Q: A tryptophan on a helix of TonB, an energy transducer from an Acetobacteraceae bacterium, lies against a 93-residue minibinder. Here are both sequences.

Target: MILGTGRVEGAVSRGVTRIDQRPPTYPYESRLRNEEGTVVLVLRVGTRGQVVDVQLLTSSGYRRLDAQAMQDAWTWRFNPKVENGQPVEATVRAPVTFRLTR

Starting binder: DERRRYMKSLKGSIHVKYFEEIIKYVKKNKKKLSKEILKDYKEFIKLYKKLQKLAKEFADGKDVEFEEVHEAFKEAWNAYLKANDKIEELKKQ

Co-folded model of the target and the binder:
Amino acid sequence: MILGTGRVEGAVSRGVTRIDQRPPTYPYESRLRNEEGTVVLVLRVGTRGQVVDVQLLTSSGYRRLDAQAMQDAWTWRFNPKVENGQPVEATVRAPVTFRLTR
Amino acid sequence: DERRRYMKSLKGSIHVKYFEEIIKYVKKNKKKLSKEILKDYKEFIKLYKKLQKLAKEFADGKDVEFEEVHEAFKEAWNAYLKANDKIEELKKQ
Repeated sequence: MILGTGRVEGAVSRGVTRIDQRPPTYPYESRLRNEEGTVVLVLRVGTRGQVVDVQLLTSSGYRRLDAQAMQDAWTWRFNPKVENGQPVEATVRAPVTFRLTR
Repeated sequence: DERRRYMKSLKGSIHVKYFEEIIKYVKKNKKKLSKEILKDYKEFIKLYKKLQKLAKEFADGKDVEFEEVHEAFKEAWNAYLKANDKIEELKKQ
């Protein structure tokens, strides 16, 4: 287990890049309740760059934020990982940060 | 295949966990709940059933697009929140 680094070694795939860079959807009720935090997801990205699995690795502490991040992740698109000239399925860790602007 | 993987991920999601929690709660506590809460809950149930049907059809390879399932997913989640927010307020009393 590798903790406290800016990168997860070993099982984390390289060369996978997210195409859509829009900020996460902030749930309305979460804004009213001043809920903030980071959701860490583990995604499987298929050979066409589509998300084929979404799992919650680390909760933000708030169900609305966790649920929103997981729901949004299904719509994300990636450039797939390429090995030996072939697109391959890959695992991606995706932190999703929710911060209120003042 | 990709569609069946989506169905499996949806079934194991925290969303479905929360949906099942509110169903269990309402079944046990129906008499304590206002008509307004029960109306919102019934709308949630309708949308959750729609999601379940569309997700199954999608997973079975039928003529259902991912976007249709994803919209149904968002609708069910929003309906869940509407009902659940009122229930959580009741619990604070």

How do they meet?

A: Binder helices 1, 2 and 4 cover a site running from the target's R48 and V52, past that tryptophan, W74, to R63 and R64. Every structure and outcome here is a computational prediction, with no assay behind it. Each step is compared with the parent, the best design so far.

Q: I need a binder at least as good as the start. Does E to D at position 2, with L to A at position 81, clear that bar?

A: Yes, it is predicted to surpass it, and becomes the parent. On helix 1, the shorter D2 keeps the salt bridge to target R48, the hydrogen bond to Q50 and the contact with V52. On helix 4, A81 gives up leucine's contact with target R64. These contacts don't explain the gain, and neither replacement can be credited alone.

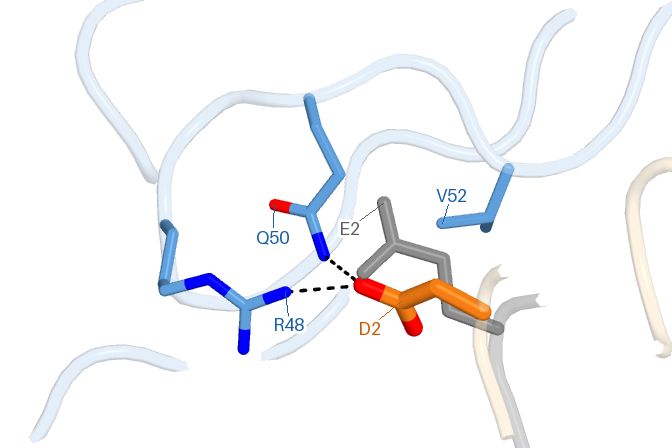
E to D at position 2 beside target R48, Q50 and V52, with the old side chain gray, the new one orange and target residues blue. In every panel, a dashed line is a polar contact in that particular model; a bond that most other predictions lack is treated as absent in the text.

Q: Would ordering R to L at position 5, with E to I at position 21, give me a better binder?

A: No, a far worse one by prediction, with no reliable bound arrangement. In the parent, R5 lies against target V52 and pairs with E89, despite the like-charged R44 nearby, while E21 on helix 2 grazes target R63. Losing either charge could be responsible.

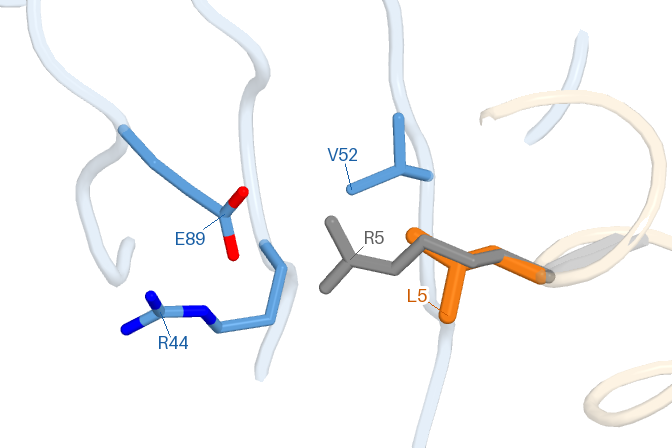
R to L at position 5, overlaid on the parent's pose, with target R44, V52 and E89.

Q: What's the verdict on K to A at position 74 of the binder?

A: Unfavorable: weaker predicted binding. The lysine on helix 4 rests against target Q71, which alanine scarcely reaches. The long side chain probably supplies useful packing.

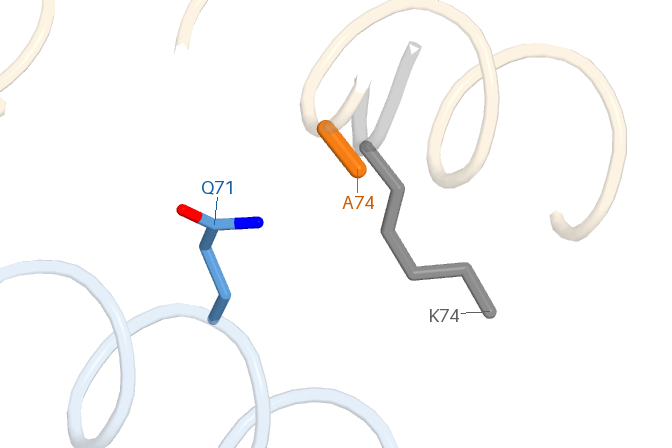
K to A at binder position 74, with target Q71.

Q: Say we engineer in D to L at position 2 and W to F at position 77. Gain, loss or no real change?

A: A large predicted loss. L2 cannot form aspartate's bonds to target R48 and Q50. F77 on helix 4 keeps tryptophan's contact with target A67 and adds R63 and R64, but binder I14 loses target D66 and M70, and binder H15 loses its backbone hydrogen bond to A67. Either replacement may be at fault.

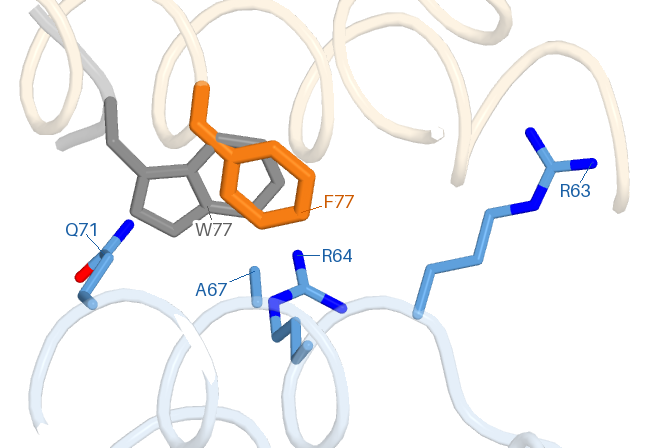
W to F at position 77, with target R63, R64, A67 and Q71.

Q: Would Y to I at position 6 bind less well than the parent?

A: No, it is predicted to bind better, and is carried forward. The tyrosine on helix 1 touches target W74, whereas isoleucine touches both W74 and V52. Binder L10 and H70 also settle against W74, and H70 trades its packing with target Q71 and T75 for a hydrogen bond to Q71's backbone. The compact, branched side chain seems to allow a closer hydrophobic fit, even though D2's salt bridge to target R48 drops out.

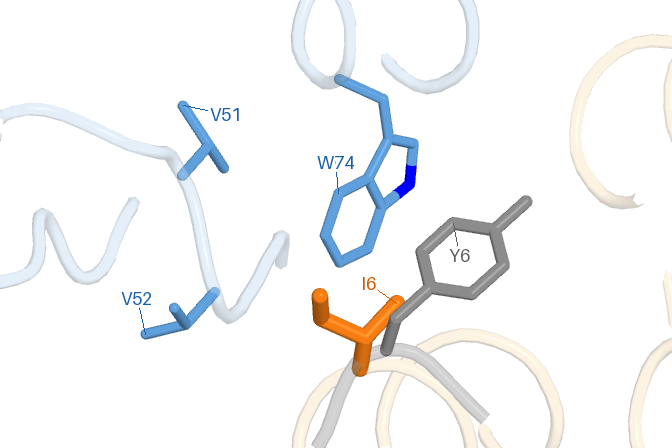
Y to I at position 6, with target V51, V52 and W74.

Q: Does L to F at position 10 at least match the parent?

A: No, it falls short in the prediction. Both side chains touch target W74 from helix 1, but with phenylalanine, binder H70 loses W74 and I14 loses target A67. The ring may crowd its neighbors, outweighing new salt bridges to target R63 and R33.

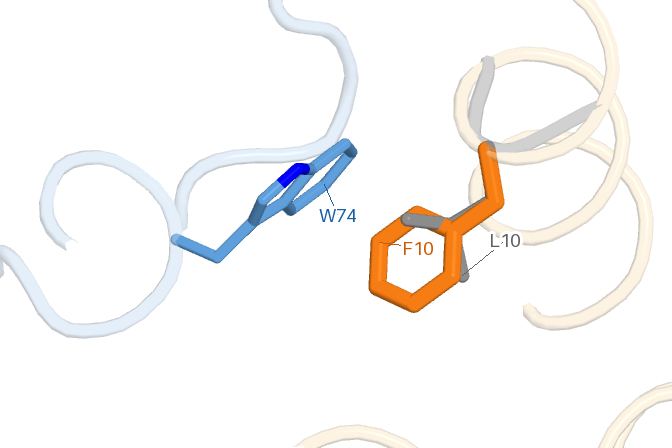
L to F at position 10, with target W74.

Q: Would ordering L to Y at position 10, with K to N at position 74, get me a better binder?

A: No, a worse one is expected. Binder N74 hydrogen-bonds to target Q71, which the lysine only brushes in this parent. Y10 still touches target W74, but binder H70 again leaves it, and loses its backbone hydrogen bond to Q71. That fits crowding by a ring at position 10, though the two effects can't be separated.

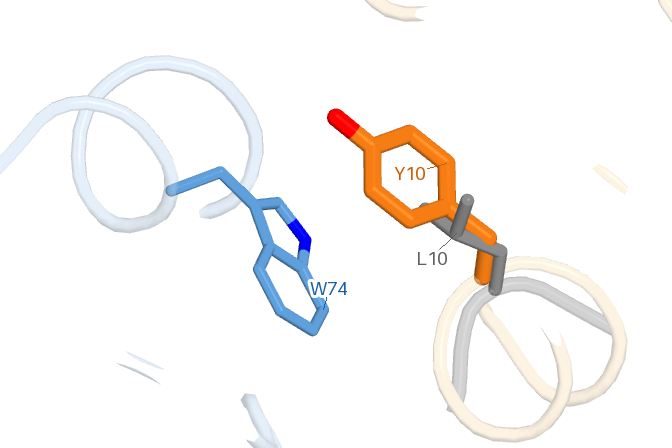
L to Y at position 10, with target W74.

Q: What's the verdict on F to R at position 66?

A: Unfavorable: modelled binding weakens. The phenylalanine on helix 4 lies against target W74, while arginine instead hydrogen-bonds to the backbone of target V51. Binder I14 loses target D66 and A67, and H70 loses its hydrogen bond. A charged group may be a poor fit beside this hydrophobic cluster.

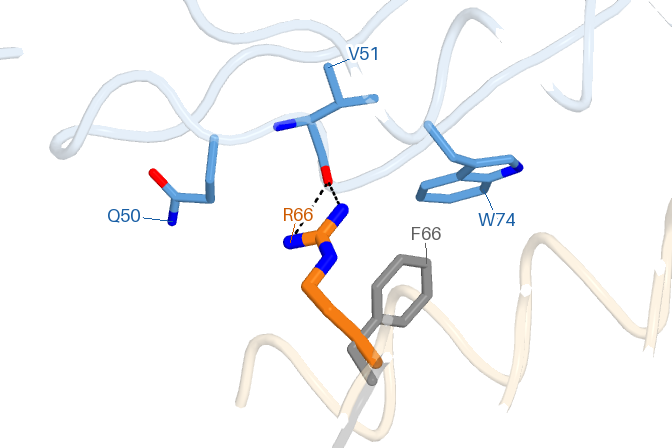
F to R at position 66, with target Q50, V51 and W74.

Q: Say we put in D to S at position 2 and L to N at position 10. Gain, loss or no real change?

A: A large predicted loss, with no trustworthy placement on the target. The parent's D2 contacts target Q50 and V52, and its L10 covers W74. Serine removes a charge and asparagine brings a polar amide to a hydrophobic spot, so either could do harm.

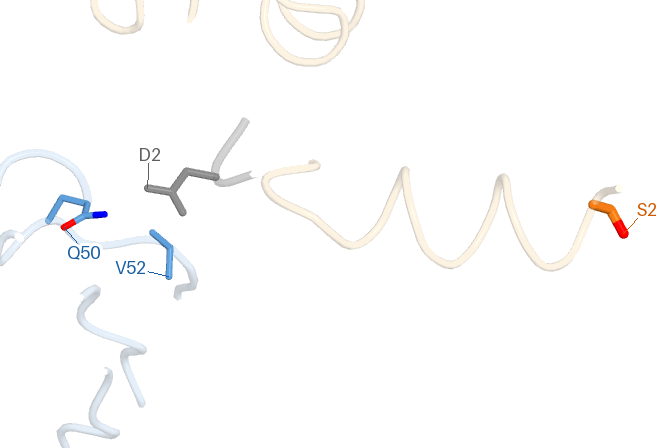
D to S at position 2, overlaid on the parent's pose, with target Q50 and V52.

Q: Would N to W at position 84 bind less well than the parent?

A: No, about as well by prediction, so the parent stays. The asparagine on helix 4 skims target R63, and tryptophan lies against it. Binder D2 and E21 also gain salt bridges to target R48 and R63. More contact evidently need not improve a design.

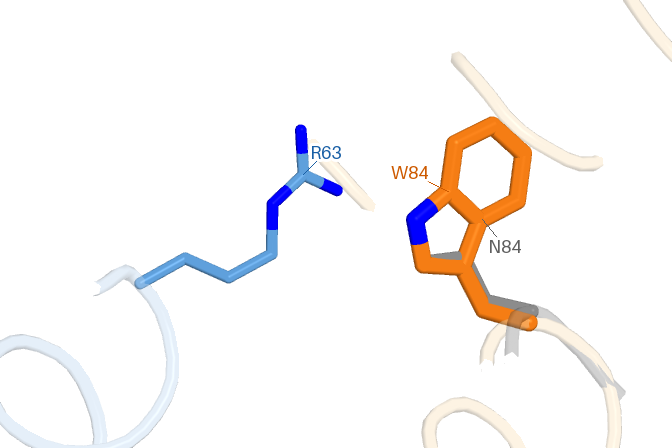
N to W at position 84, with target R63.

Q: I need something no worse than the parent. Does E to A at position 21 qualify?

A: No, it is predicted to fall far short. Neither side chain holds a steady target contact here, so the contacts don't explain it. Glutamate does pair with target R63 in some related variants, which suggests that its charge matters.

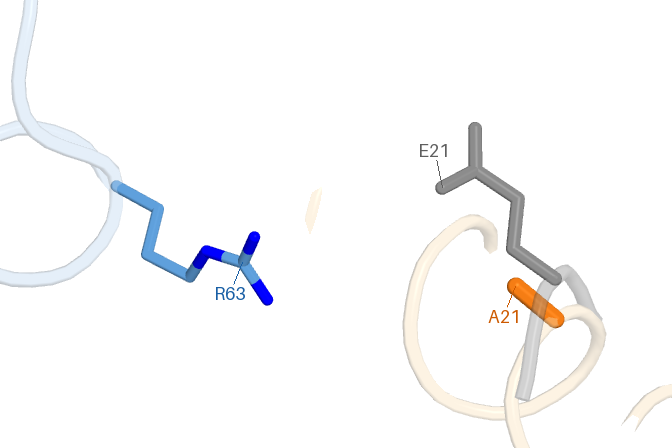
E to A at position 21, with target R63.

Q: Would ordering H to I at position 15 give me a better binder?

A: Yes, a better one is predicted, and it becomes the parent. The histidine on helix 2 touches target A67 and Q71, hydrogen-bonding to A67's backbone and to Q71. Isoleucine gives up those bonds and sits against A67 and M70, a nonpolar patch that probably suits it better. Binder I14 loses target D66 and A67, but D2 regains R48 and S9 adds a hydrogen bond to Q55.

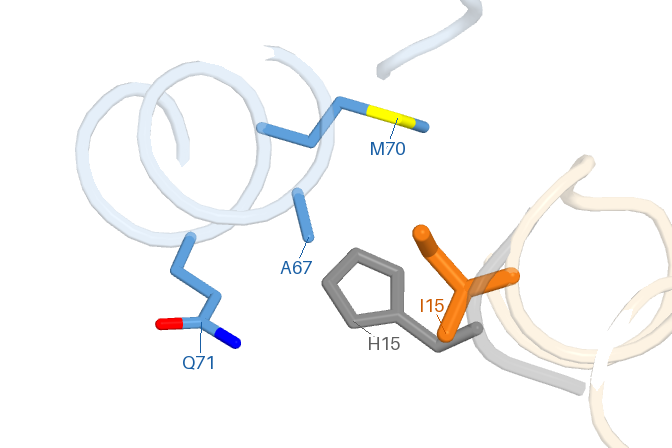
H to I at position 15, with target A67, M70 and Q71.

Q: What's the verdict on F to L at position 66?

A: Indifferent: no real change in predicted binding, and the parent stays. Leucine loses phenylalanine's contact with target W74, and binder H70 loses its backbone hydrogen bond to target Q71. Both look dispensable, so the earlier arginine's cost more likely comes from its charge or length.

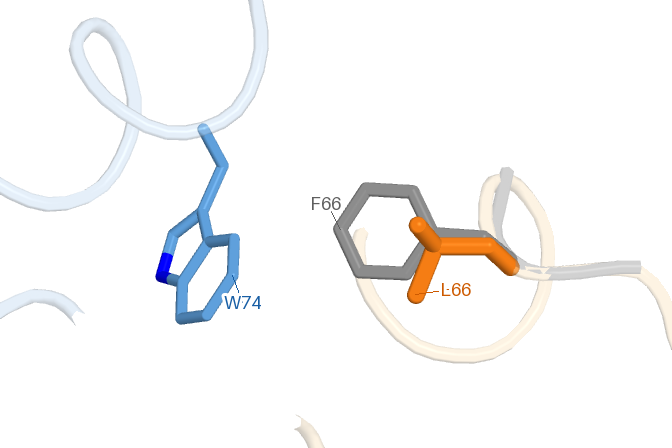
F to L at position 66, with target W74.

Q: Say we engineer in I to L at position 6 and Y to R at position 18. Gain, loss or no real change?

A: A large computed loss, with no dependable binding pose. The parent's I6 spans target V52 and W74, and its Y18 on helix 2 lies against target R63. Arginine at 18 might repel R63, and leucine's different branching might fit poorly, but neither is tested alone.

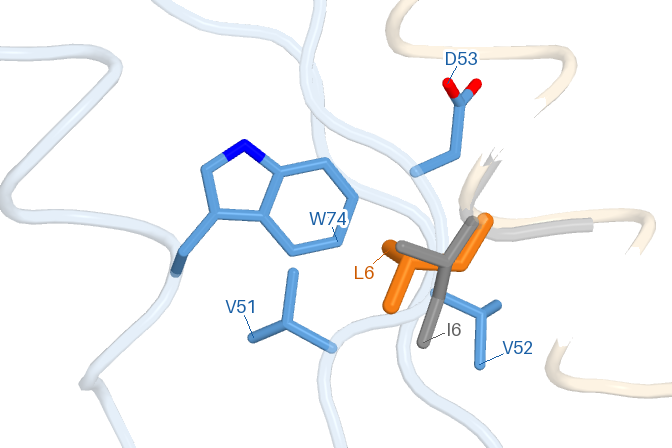
I to L at position 6, overlaid on the parent's pose, with target V51, V52, D53 and W74.

Q: Would R to L at position 5, with F to Y at position 66, bind less well than the parent?

A: Yes, less well in the prediction. L5 keeps target V52 but forfeits the salt bridge to E89, while Y66 still touches target W74. Binder S9 and H70 lose hydrogen bonds to target Q55 and Q71. The missing salt bridge is a plausible cause, though tyrosine's hydroxyl may contribute.

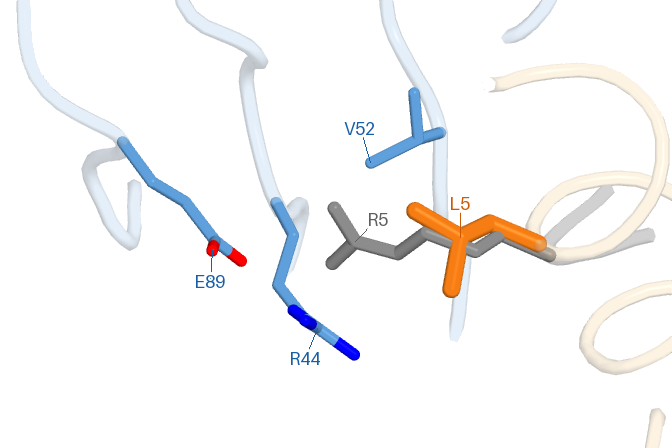
R to L at position 5, with target R44, V52 and E89.

Q: Does G to K at position 12 give a binder at least as good as the parent?

A: Yes, it is predicted to match it, so the parent stays. The glycine on helix 1 hardly reaches target Q55, whereas lysine lies along Q55 and forms a salt bridge with D53. The cost of ordering and desolvating a flexible, charged side chain may cancel the benefit.

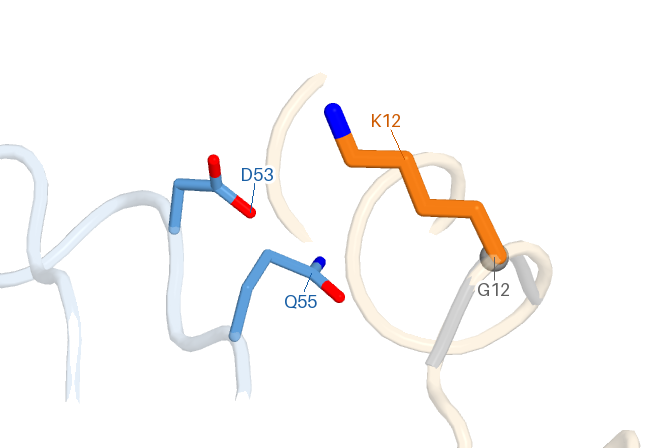
G to K at position 12, with target D53 and Q55.

Q: Which design is best overall?

A: The one carrying E to D at position 2, Y to I at position 6, H to I at position 15 and L to A at position 81. It is predicted to bind far better than the start, with a confidently modelled interface.

Final binder: DDRRRIMKSLKGSIIVKYFEEIIKYVKKNKKKLSKEILKDYKEFIKLYKKLQKLAKEFADGKDVEFEEVHEAFKEAWNAYAKANDKIEELKKQ

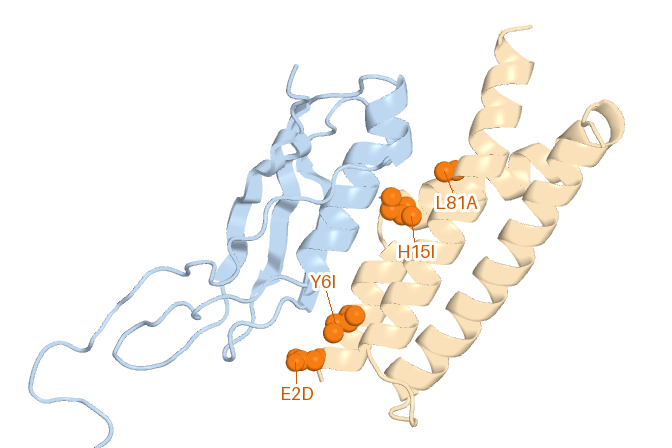
The final complex, with the target pale blue, the binder pale orange and side chains that differ from the start as orange spheres.

Q: What does this target want from a binder?

A: The predictions favor aliphatic side chains at the center: binder I6 and L10 against target W74, with I6 also reaching V52, and I15 against A67 and M70. Position 66 accepts phenylalanine or leucine, and binder position 74 prefers lysine to alanine beside target Q71.

Around that center, they favor keeping binder E21 near target R63 and, on evidence from paired replacements only, D2 by R48, R5 by E89, Y18 by R63 and W77 over A67. Binder S9's hydrogen bonds to target D53, V54 and Q55, Y80's to R63, and D85's salt bridges to R33 and R64 also support the modelled interface, but are untested.

The predictions argue against rings at position 10, arginine at 66 and stripping those outer charges, and show no reward for the added contacts at 12 or 84.